Biochemist: An arginine in a target loop stands out at this site, with a binder phenylalanine, tyrosine and proline gathered around it. The target is a TonB C-terminal domain-containing protein from Gammaproteobacteria.

Its sequence is: MMKYSFAGLIGLFVISGCASTTTTAEYPNLPVTDNELAEAKWAELERFPARYPKQAVINSLEGCATVEYVITPDNQVQDISVVESTDTHFSAAAKDVVTNWKWSELPNNIVSEPVKTQTRFDFCMDKGNQACDTIEPEYSCPGEDIIYSRGMAR

The starting 92-residue minibinder is: MLILIYADFEDDDDPTLYYKNEKGEEVVKKISELEELEEEEVDKLVDELERKGNIKKFGFKIQKAYKDKDGNIAILMSQGGDYPQAVHSVKQ

This is the structural model for those sequences.
């Protein structure tokens, strides 16, 4: 009686449900294609910068984060992970903005198979008259595809 | 005078604005408490800002602007899309 109503429902749903939330990457063996999103075929994707984290603005903290992710032919972003960051607030902001790019507004099949790429986000704050994205950073994160997330002092 | 420090977009329909007053005290307002400026007013504001402090040099553009009953103006700015990243405050 307890086995009948308990085992029958939970066992079936647990198997189906767990597949979508596993700790295993969908594409663990894809090599990173650096600068993939800089190619002309992605020109319709507007890659706006990450939001500067509140804690980092308050503390005038600068740094970087590099995230990698897989783009599918139906423009799903999967397997997003942090490659390196100087602060977890920066890597969180970087992951958030990548998921907020307008992937669903793109035509399908820009790629014919899944492609892994990475994006480096540099978080900097302007100093005096000089735009911070013109200054050589003291921090380093991997990746040649760099987006500058600028913090505005008030 | 209020200085706008941060905008929280967790509620996309009614963002929360965080200000500081002249004493450094926090003042919190919802965008729904403000009056959205008409397109002509925003265009005039953009022209004035470009003359005084060229917004495009920083890669930001004005999305929308709002005013409170005391004449403080909050300006939502982005570096692309409908993803505001900064808020600027002006008086007058």
């Amino acid at each position: 009686m307890m086995k009948y109503s308990f085992a029958g429902l939970i066992g079936l749903f647990v198997i189906s449900g767990c597949a979508s939330t596993t700790t295993t990457a969908e594409y663990p063996n894809l090599p990173v294609t650096d600068n993939e999103l800089a190619e002309a075929k992605w020109a319709e994707l507007e890659r706006f910068p990450a939001r500067y984290p509140k804690q980092a603005v308050i503390n005038s903290l600068e740094g970087c984060a590099t995230v990698e992710y897989v783009i599918t032919p139906d423009n799903q972003v999967q397997d997003i992970s942090v490659v390196e960051s100087t602060d977890t607030h920066f890597s969180a902001a970087a992951k958030d903005v990548v998921t907020n790019w307008k992937w669903s507004e793109l035509p399908n099949n820009i790629v014919s198979e899944p492609v892994k790429t990475q994006t480096r986000f540099d978080f900097c704050m302007d100093k005096g008259n000089q735009a911070c994205d013109t200054i050589e950073p003291e921090y380093s994160c991997p990746g040649e595809d760099i987006i500058y997330s600028r913090g505005m002092a008030r | 005078m209020l200085i706008l420090i941060y905008a929280d977009f967790e509620d996309d329909d009614d963002p929360t604005l965080y200000y500081k007053n002249e004493k450094g005290e926090e003042v919190v307002k919802k965008i729904s408490e403000l009056e959205e400026l008409e397109e002509e007013e925003v265009d005039k504001l953009v022209d004035e800002l470009e003359r005084k402090g060229n917004i495009k040099k920083f890669g930001f553009k004005i999305q929308k602007a709002y005013k409170d009953k005391d004449g403080n103006i909050a300006i939502l700015m982005s570096q692309g899309g409908d993803y505001p990243q900064a808020v600027h405050s002006v008086k007058q």

Structural biologist: That is target Arg51. Binder Phe9 and Tyr83 lie against it, and Pro84 makes a backbone hydrogen bond to it. Elsewhere, binder Tyr6 meets target Lys54, and binder Phe60 meets target Met152. All structures and binding effects here are predicted by computation rather than measured in a laboratory.

Biochemist: What is the net effect of the binder replacements F9R and Q79L?

Structural biologist: A large predicted loss in binding. Binder Phe9 starts against target Arg51 and binder Gln79 against target Pro49, but the variant cannot be placed reliably. Repulsion between the arginines is a plausible cause, though the replacements are not separated here. The starting design remains the current lead.

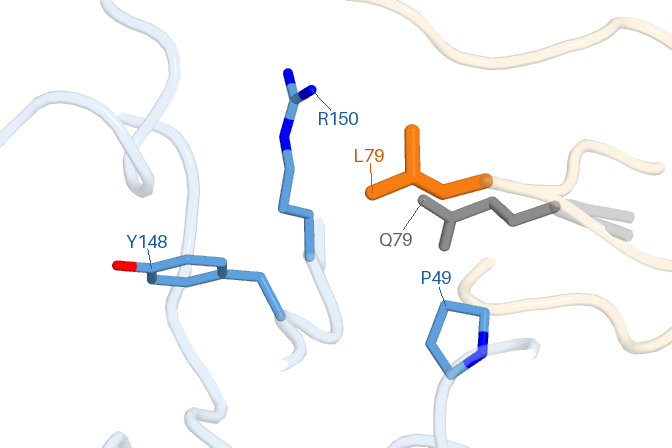
Q79L near target Pro49, Tyr148 and Arg150, with the old side chain gray, the new one orange and target residues blue. Throughout, dashed lines are the polar contacts of just the one model drawn; some don't hold up in repeat predictions, and the text doesn't count them.

Biochemist: Does K57R impair binding?

Structural biologist: No, it improves predicted binding and gives us a new lead. Lysine and arginine at this loop position both only graze target Arg150, so the local contact doesn't explain the gain. The binder shifts, bringing its Phe58 against target Asn129 and its Tyr83 against target Ala50.

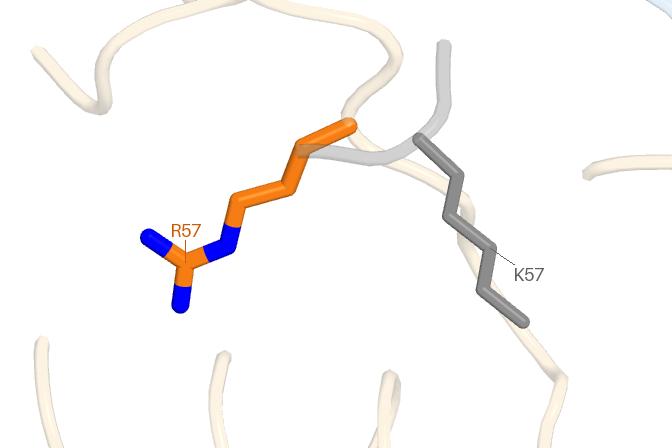
K57R, with the old binder laid onto the new pose and no target residue close enough to draw.

Biochemist: I'm worried that F9R with P84E might wreck binding. Should I be?

Structural biologist: Yes, binding is predicted to worsen greatly, with no dependable pose. Both binder loop residues contact target Arg51 in the current lead. Another failure involving F9R casts suspicion on it, but removing proline could also loosen the loop that hydrogen-bonds there.

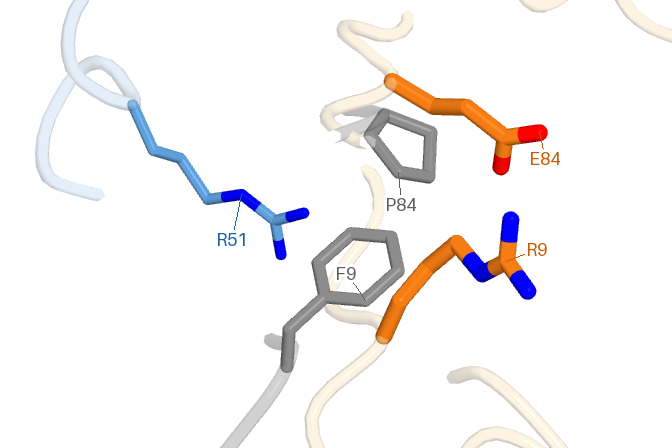
F9R and P84E beside target Arg51.

Biochemist: What do Y6I, K56Y, F58H and Y83M do together?

Structural biologist: They bring a large predicted loss, and no convincing complex emerges. In the current lead, binder Tyr6 lies along target Pro53 and Lys54, binder Phe58 meets target Asp126 and Asn129, and binder Lys56 is peripheral. Binder Tyr83 nestles among target Phe48, Ala50, Arg51, Val97 and Asn100. Replacing those broad rings probably costs packing, but I can't blame any one.

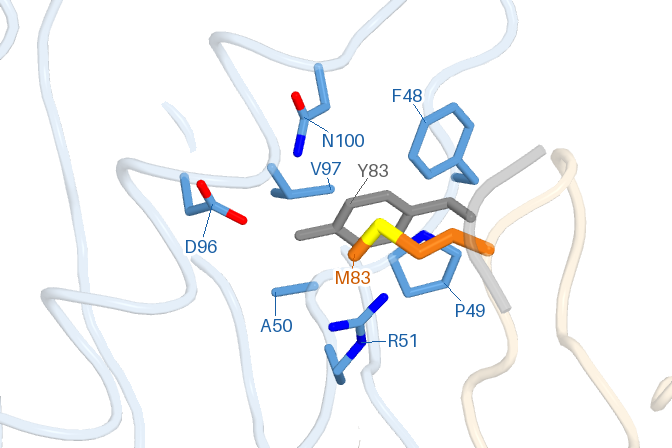
Y83M among target Phe48, Arg51, Val97 and Asn100.

Biochemist: Do D14N and N54L weaken binding?

Structural biologist: Yes, predicted binding is weaker. Neither binder loop position holds a lasting target contact, before or after. Elsewhere, binder Asp12 gains a salt bridge to target Arg51 while binder Val87 leaves target Met152. These mixed changes offer no clear explanation.

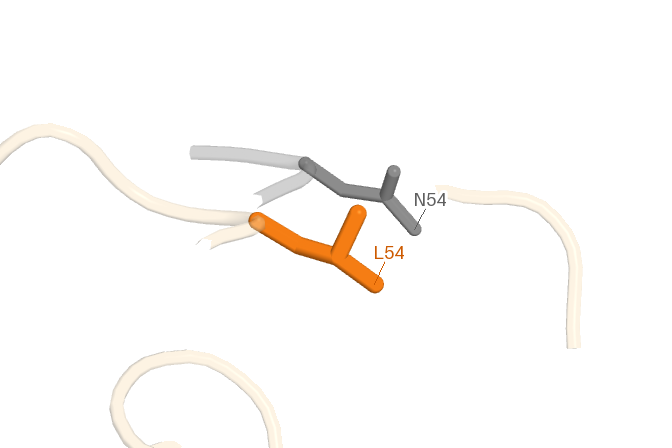
N54L, with the old binder laid onto the new pose and no target residue within drawing range.

Biochemist: Should I worry about combining Y6D, Y18H, F60S and K91E?

Structural biologist: Yes, modelled binding is far worse, and the binder's placement becomes uncertain. In the current lead, strand residues Tyr6 and Tyr18 flank target Lys54, binder Phe60 covers target Arg150 and Met152, and binder Lys91 has no regular partner. Smaller polar groups probably cannot replace that aromatic surface.

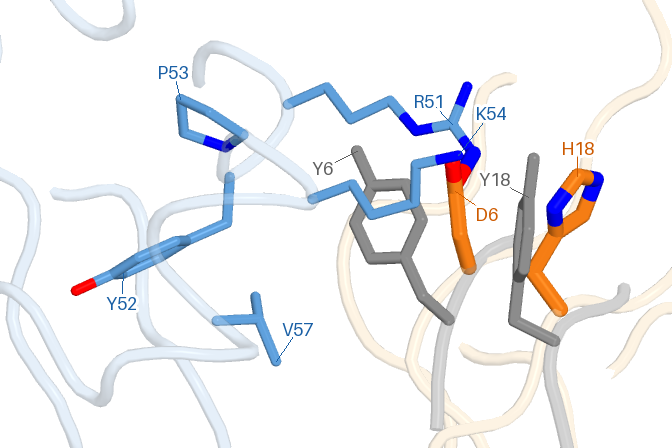
Y6D and Y18H near target Tyr52, Pro53, Lys54 and Val57.

Biochemist: What is the net effect of I5Q, E41D, F58M and M77V?

Structural biologist: A predicted gain, and all four enter the current lead. Binder Met58 keeps the backbone hydrogen bond to target Arg150 and trades contact with target Asp126 for Gln130; perhaps a flexible chain suits that loop. Binder Gln5 and Asp41 make no sustained contact, and Val77 only brushes target Met152. Binder Asp8 and Asp12 gain salt bridges to target Lys54 and Arg51, respectively. The credit belongs to the set.

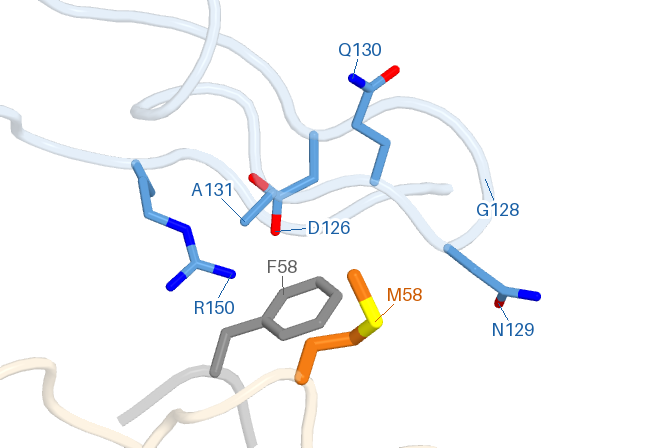
F58M beside target Asp126, Asn129, Gln130 and Arg150.

Biochemist: Does F60Q with Y83E impair binding?

Structural biologist: Yes, severely in the prediction, leaving no trustworthy pose. The binder gives up the ring against target Arg150 and Met152, and the ring against target Phe48, Arg51, Val97 and Asn100. Glutamate might seem a good partner for arginine, but its charge may be costly in such partly hydrophobic surroundings.

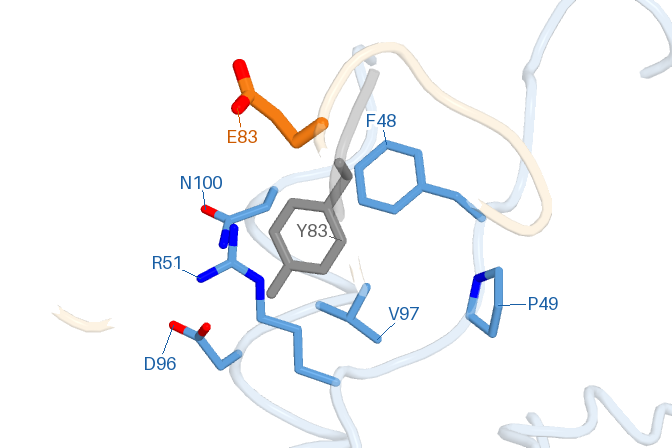
Y83E among target Phe48, Arg51, Asp96, Val97 and Asn100.

Biochemist: Is F60Q a concern when paired with A7V instead?

Structural biologist: Yes, binding is predicted to worsen. Binder strand position 7 skims target Lys54 either way, whereas Gln60 hardly reaches target Arg150 and Met152. The hydrogen bond from binder Gln79 to the target Arg150 backbone also goes. Lost ring contact is the likelier cause, although A7V may contribute.

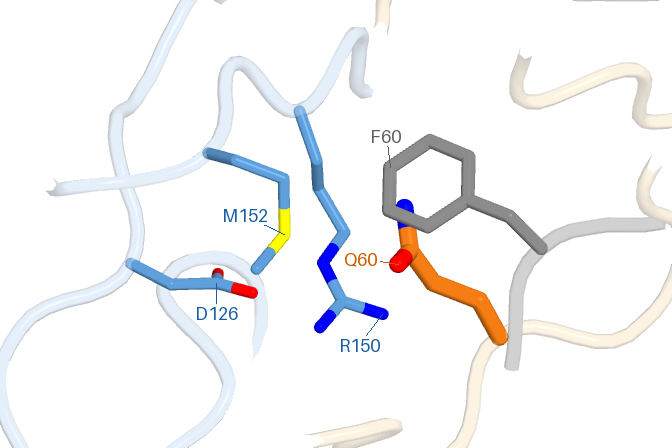
F60Q beside target Asp126, Arg150 and Met152.

Biochemist: Where do Y6I, F60L, Q79D and P84R leave binding?

Structural biologist: At a large predicted loss, without a reliable arrangement. In the current lead, Tyr6 rests on the target helix at Lys54, Val57 and Ile58, while binder Phe60, Gln79 and Pro84 between them engage target Pro49, Arg51, Arg150 and Met152. Hydrophobic substitutes may lack the rings' shape, or the new charges may disturb the loops.

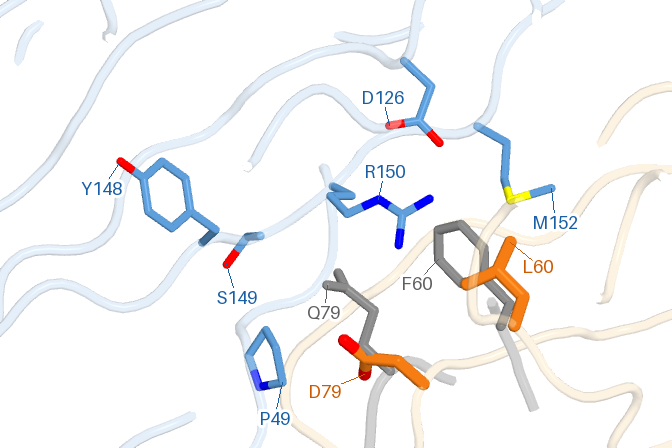
Q79D and F60L near target Pro49, Asp126, Arg150 and Met152.

Biochemist: Does the variant with D12E, K30N, Q79V and Q85Y bind less well?

Structural biologist: Yes, computed binding is impaired. Binder Glu12 keeps the salt bridge to target Arg51, and binder position 30 stays out of the interface. Binder Val79 meets target Phe48 but loses glutamine's hydrogen bond to the target Arg150 backbone, which binder Tyr85 now bonds instead. The pose shifts and contacts with target Asn129 are lost, which may outweigh the gains.

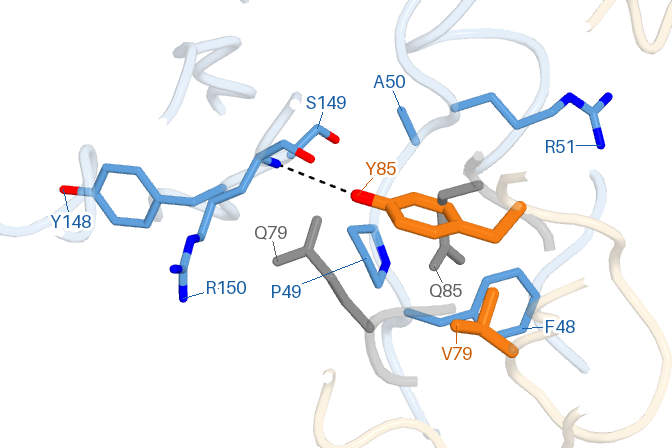
Q85Y and Q79V near target Phe48, Pro49, Arg51 and Arg150.

Biochemist: I'm uneasy about D12L with Y18F. Should I be?

Structural biologist: Yes, predicted binding falls sharply. Binder Leu12 cannot form aspartate's salt bridge to target Arg51. Binder Phe18 lacks tyrosine's hydroxyl, loses the hydrogen bond to target Lys54 and scarcely contacts it. These basic residues appear to favor polar partners, though I can't apportion the loss.

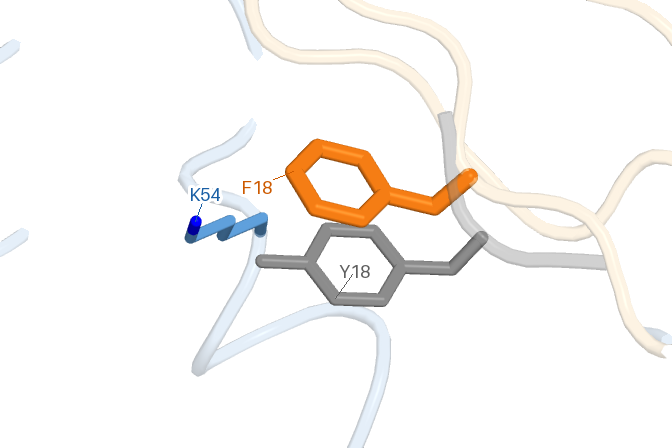
Y18F beside target Lys54.

Biochemist: What is the net effect of Q5W and F60W?

Structural biologist: A net gain in predicted binding, so both join the current lead. Where binder Gln5 has no steady partner, Trp5 reaches from the first strand to target Lys54, Val57, Ile58 and Arg154. Binder Trp60 still covers target Arg150 and Met152 and adds a hydrogen bond to target Asp126; indole offers a donor that phenylalanine's ring lacks. Either could help, despite binder Asp8 and Tyr18 losing their polar bonds to target Lys54.

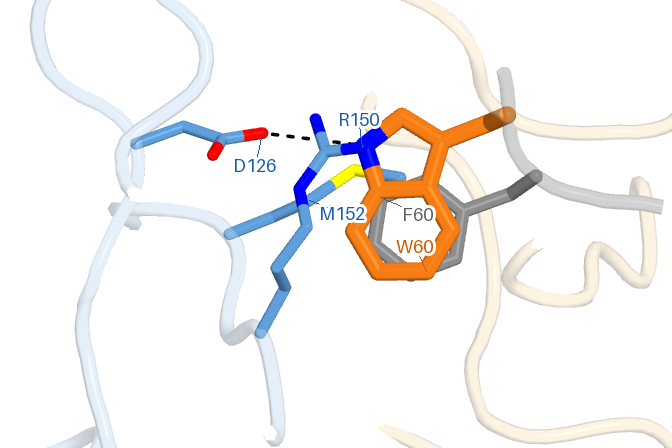
F60W beside target Asp126, Arg150 and Met152.

Biochemist: Does P84G alone impair binding?

Structural biologist: Yes, the predicted loss is large. The backbone hydrogen bond to target Arg51 survives, yet binder Trp5 loses target Lys54, and binder Tyr6 loses target Tyr52 and Pro53. Proline restricts a backbone while glycine frees it, so I infer that this loop's stiffness helps align the wider interface.

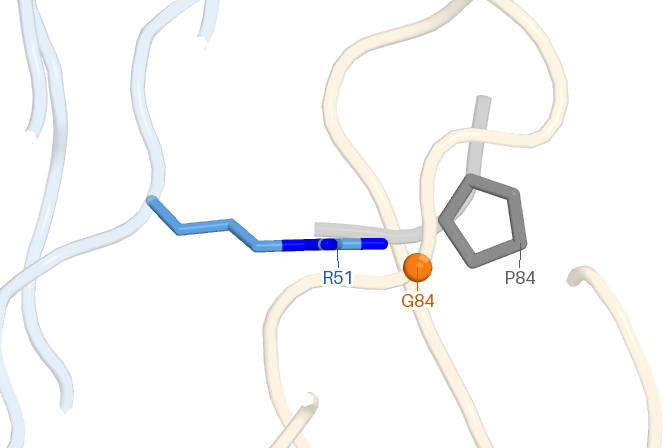
P84G beside target Arg51.

Biochemist: Should I worry about Q79L on its own?

Structural biologist: No, it seems to leave predicted binding alone, and the current lead keeps Gln79. Leucine still sits against target Pro49 and Arg150, without glutamine's hydrogen bonds to the target backbone at Tyr148 and Arg150. Those bonds look dispensable here. That points further toward F9R in the first variant, although the surrounding design differs.

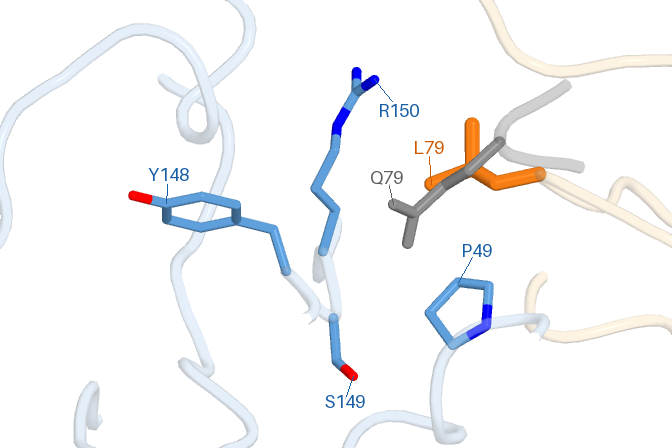
Q79L near target Pro49, Tyr148, Ser149 and Arg150.

Biochemist: What does K56Y do overall?

Structural biologist: Essentially nothing to predicted binding, so it isn't carried forward. Binder Lys56 touches and hydrogen-bonds to target Asn129, while tyrosine only touches it. That loop-to-loop bond may be worth little.

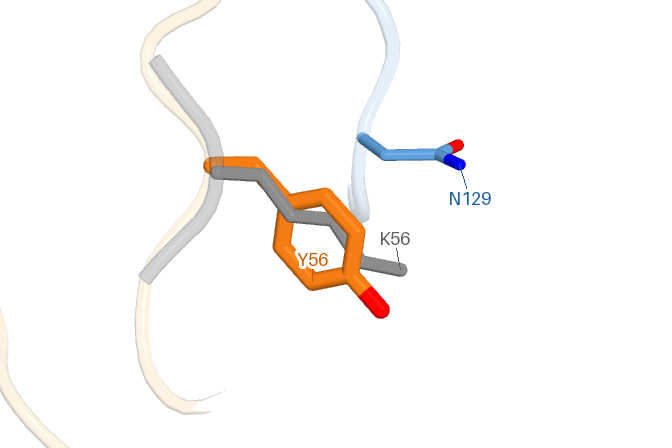
K56Y beside target Asn129.

Biochemist: Does H88V harm binding?

Structural biologist: No, binding is expected to stay about the same, and the current lead is unchanged. Binder loop residue His88 leans on target Met152, which valine only just reaches, suggesting a minor contact.

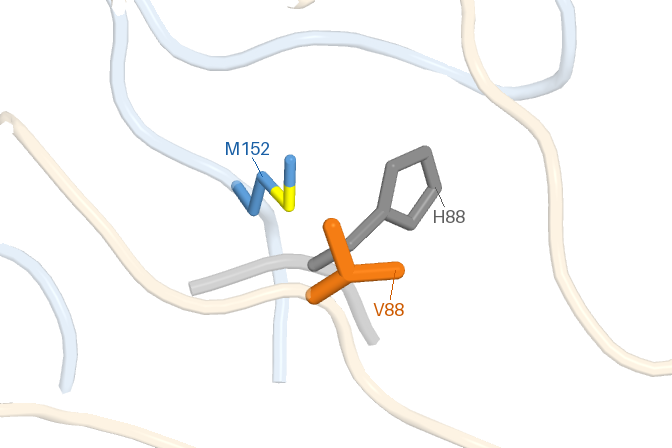
H88V beside target Met152.

Biochemist: Which design is best overall?

Structural biologist: The one carrying I5W, E41D, K57R, F58M, F60W and M77V. It is predicted to bind far better than the start, with a confidently modelled interface.

Its sequence is: MLILWYADFEDDDDPTLYYKNEKGEEVVKKISELEELEEEDVDKLVDELERKGNIKRMGWKIQKAYKDKDGNIAILVSQGGDYPQAVHSVKQ

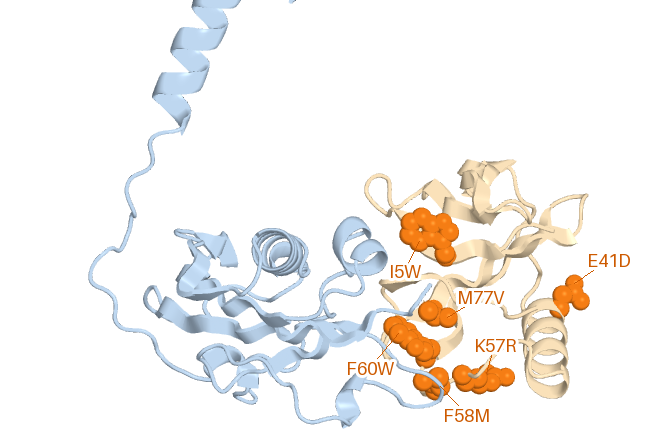
The whole final complex, with the target pale blue, the binder pale orange and side chains that differ from the start as orange spheres.

Biochemist: So what does this target want from a binder?

Structural biologist: The predictions favor broad aromatic side chains: binder Trp5 and Tyr6 on the target helix around Lys54, binder Trp60 over target Arg150 and Met152, and binder Phe9 and Tyr83 around target Arg51. They also favor keeping an acidic binder residue at 12 for target Arg51 and binder Tyr18 beside target Lys54, with binder Met58 along the target's Asn129 loop. That evidence comes from combined replacements. Single replacements support arginine at binder position 57 and, strongly, proline over glycine at 84.

Binder positions 56, 79 and 88 tolerate the single replacements tried. The predictions argue against trading interface rings for smaller or charged groups, placing a positive charge against target Arg51, stripping the polar groups from binder positions 12 and 18 together, or loosening the binder's Pro84 loop.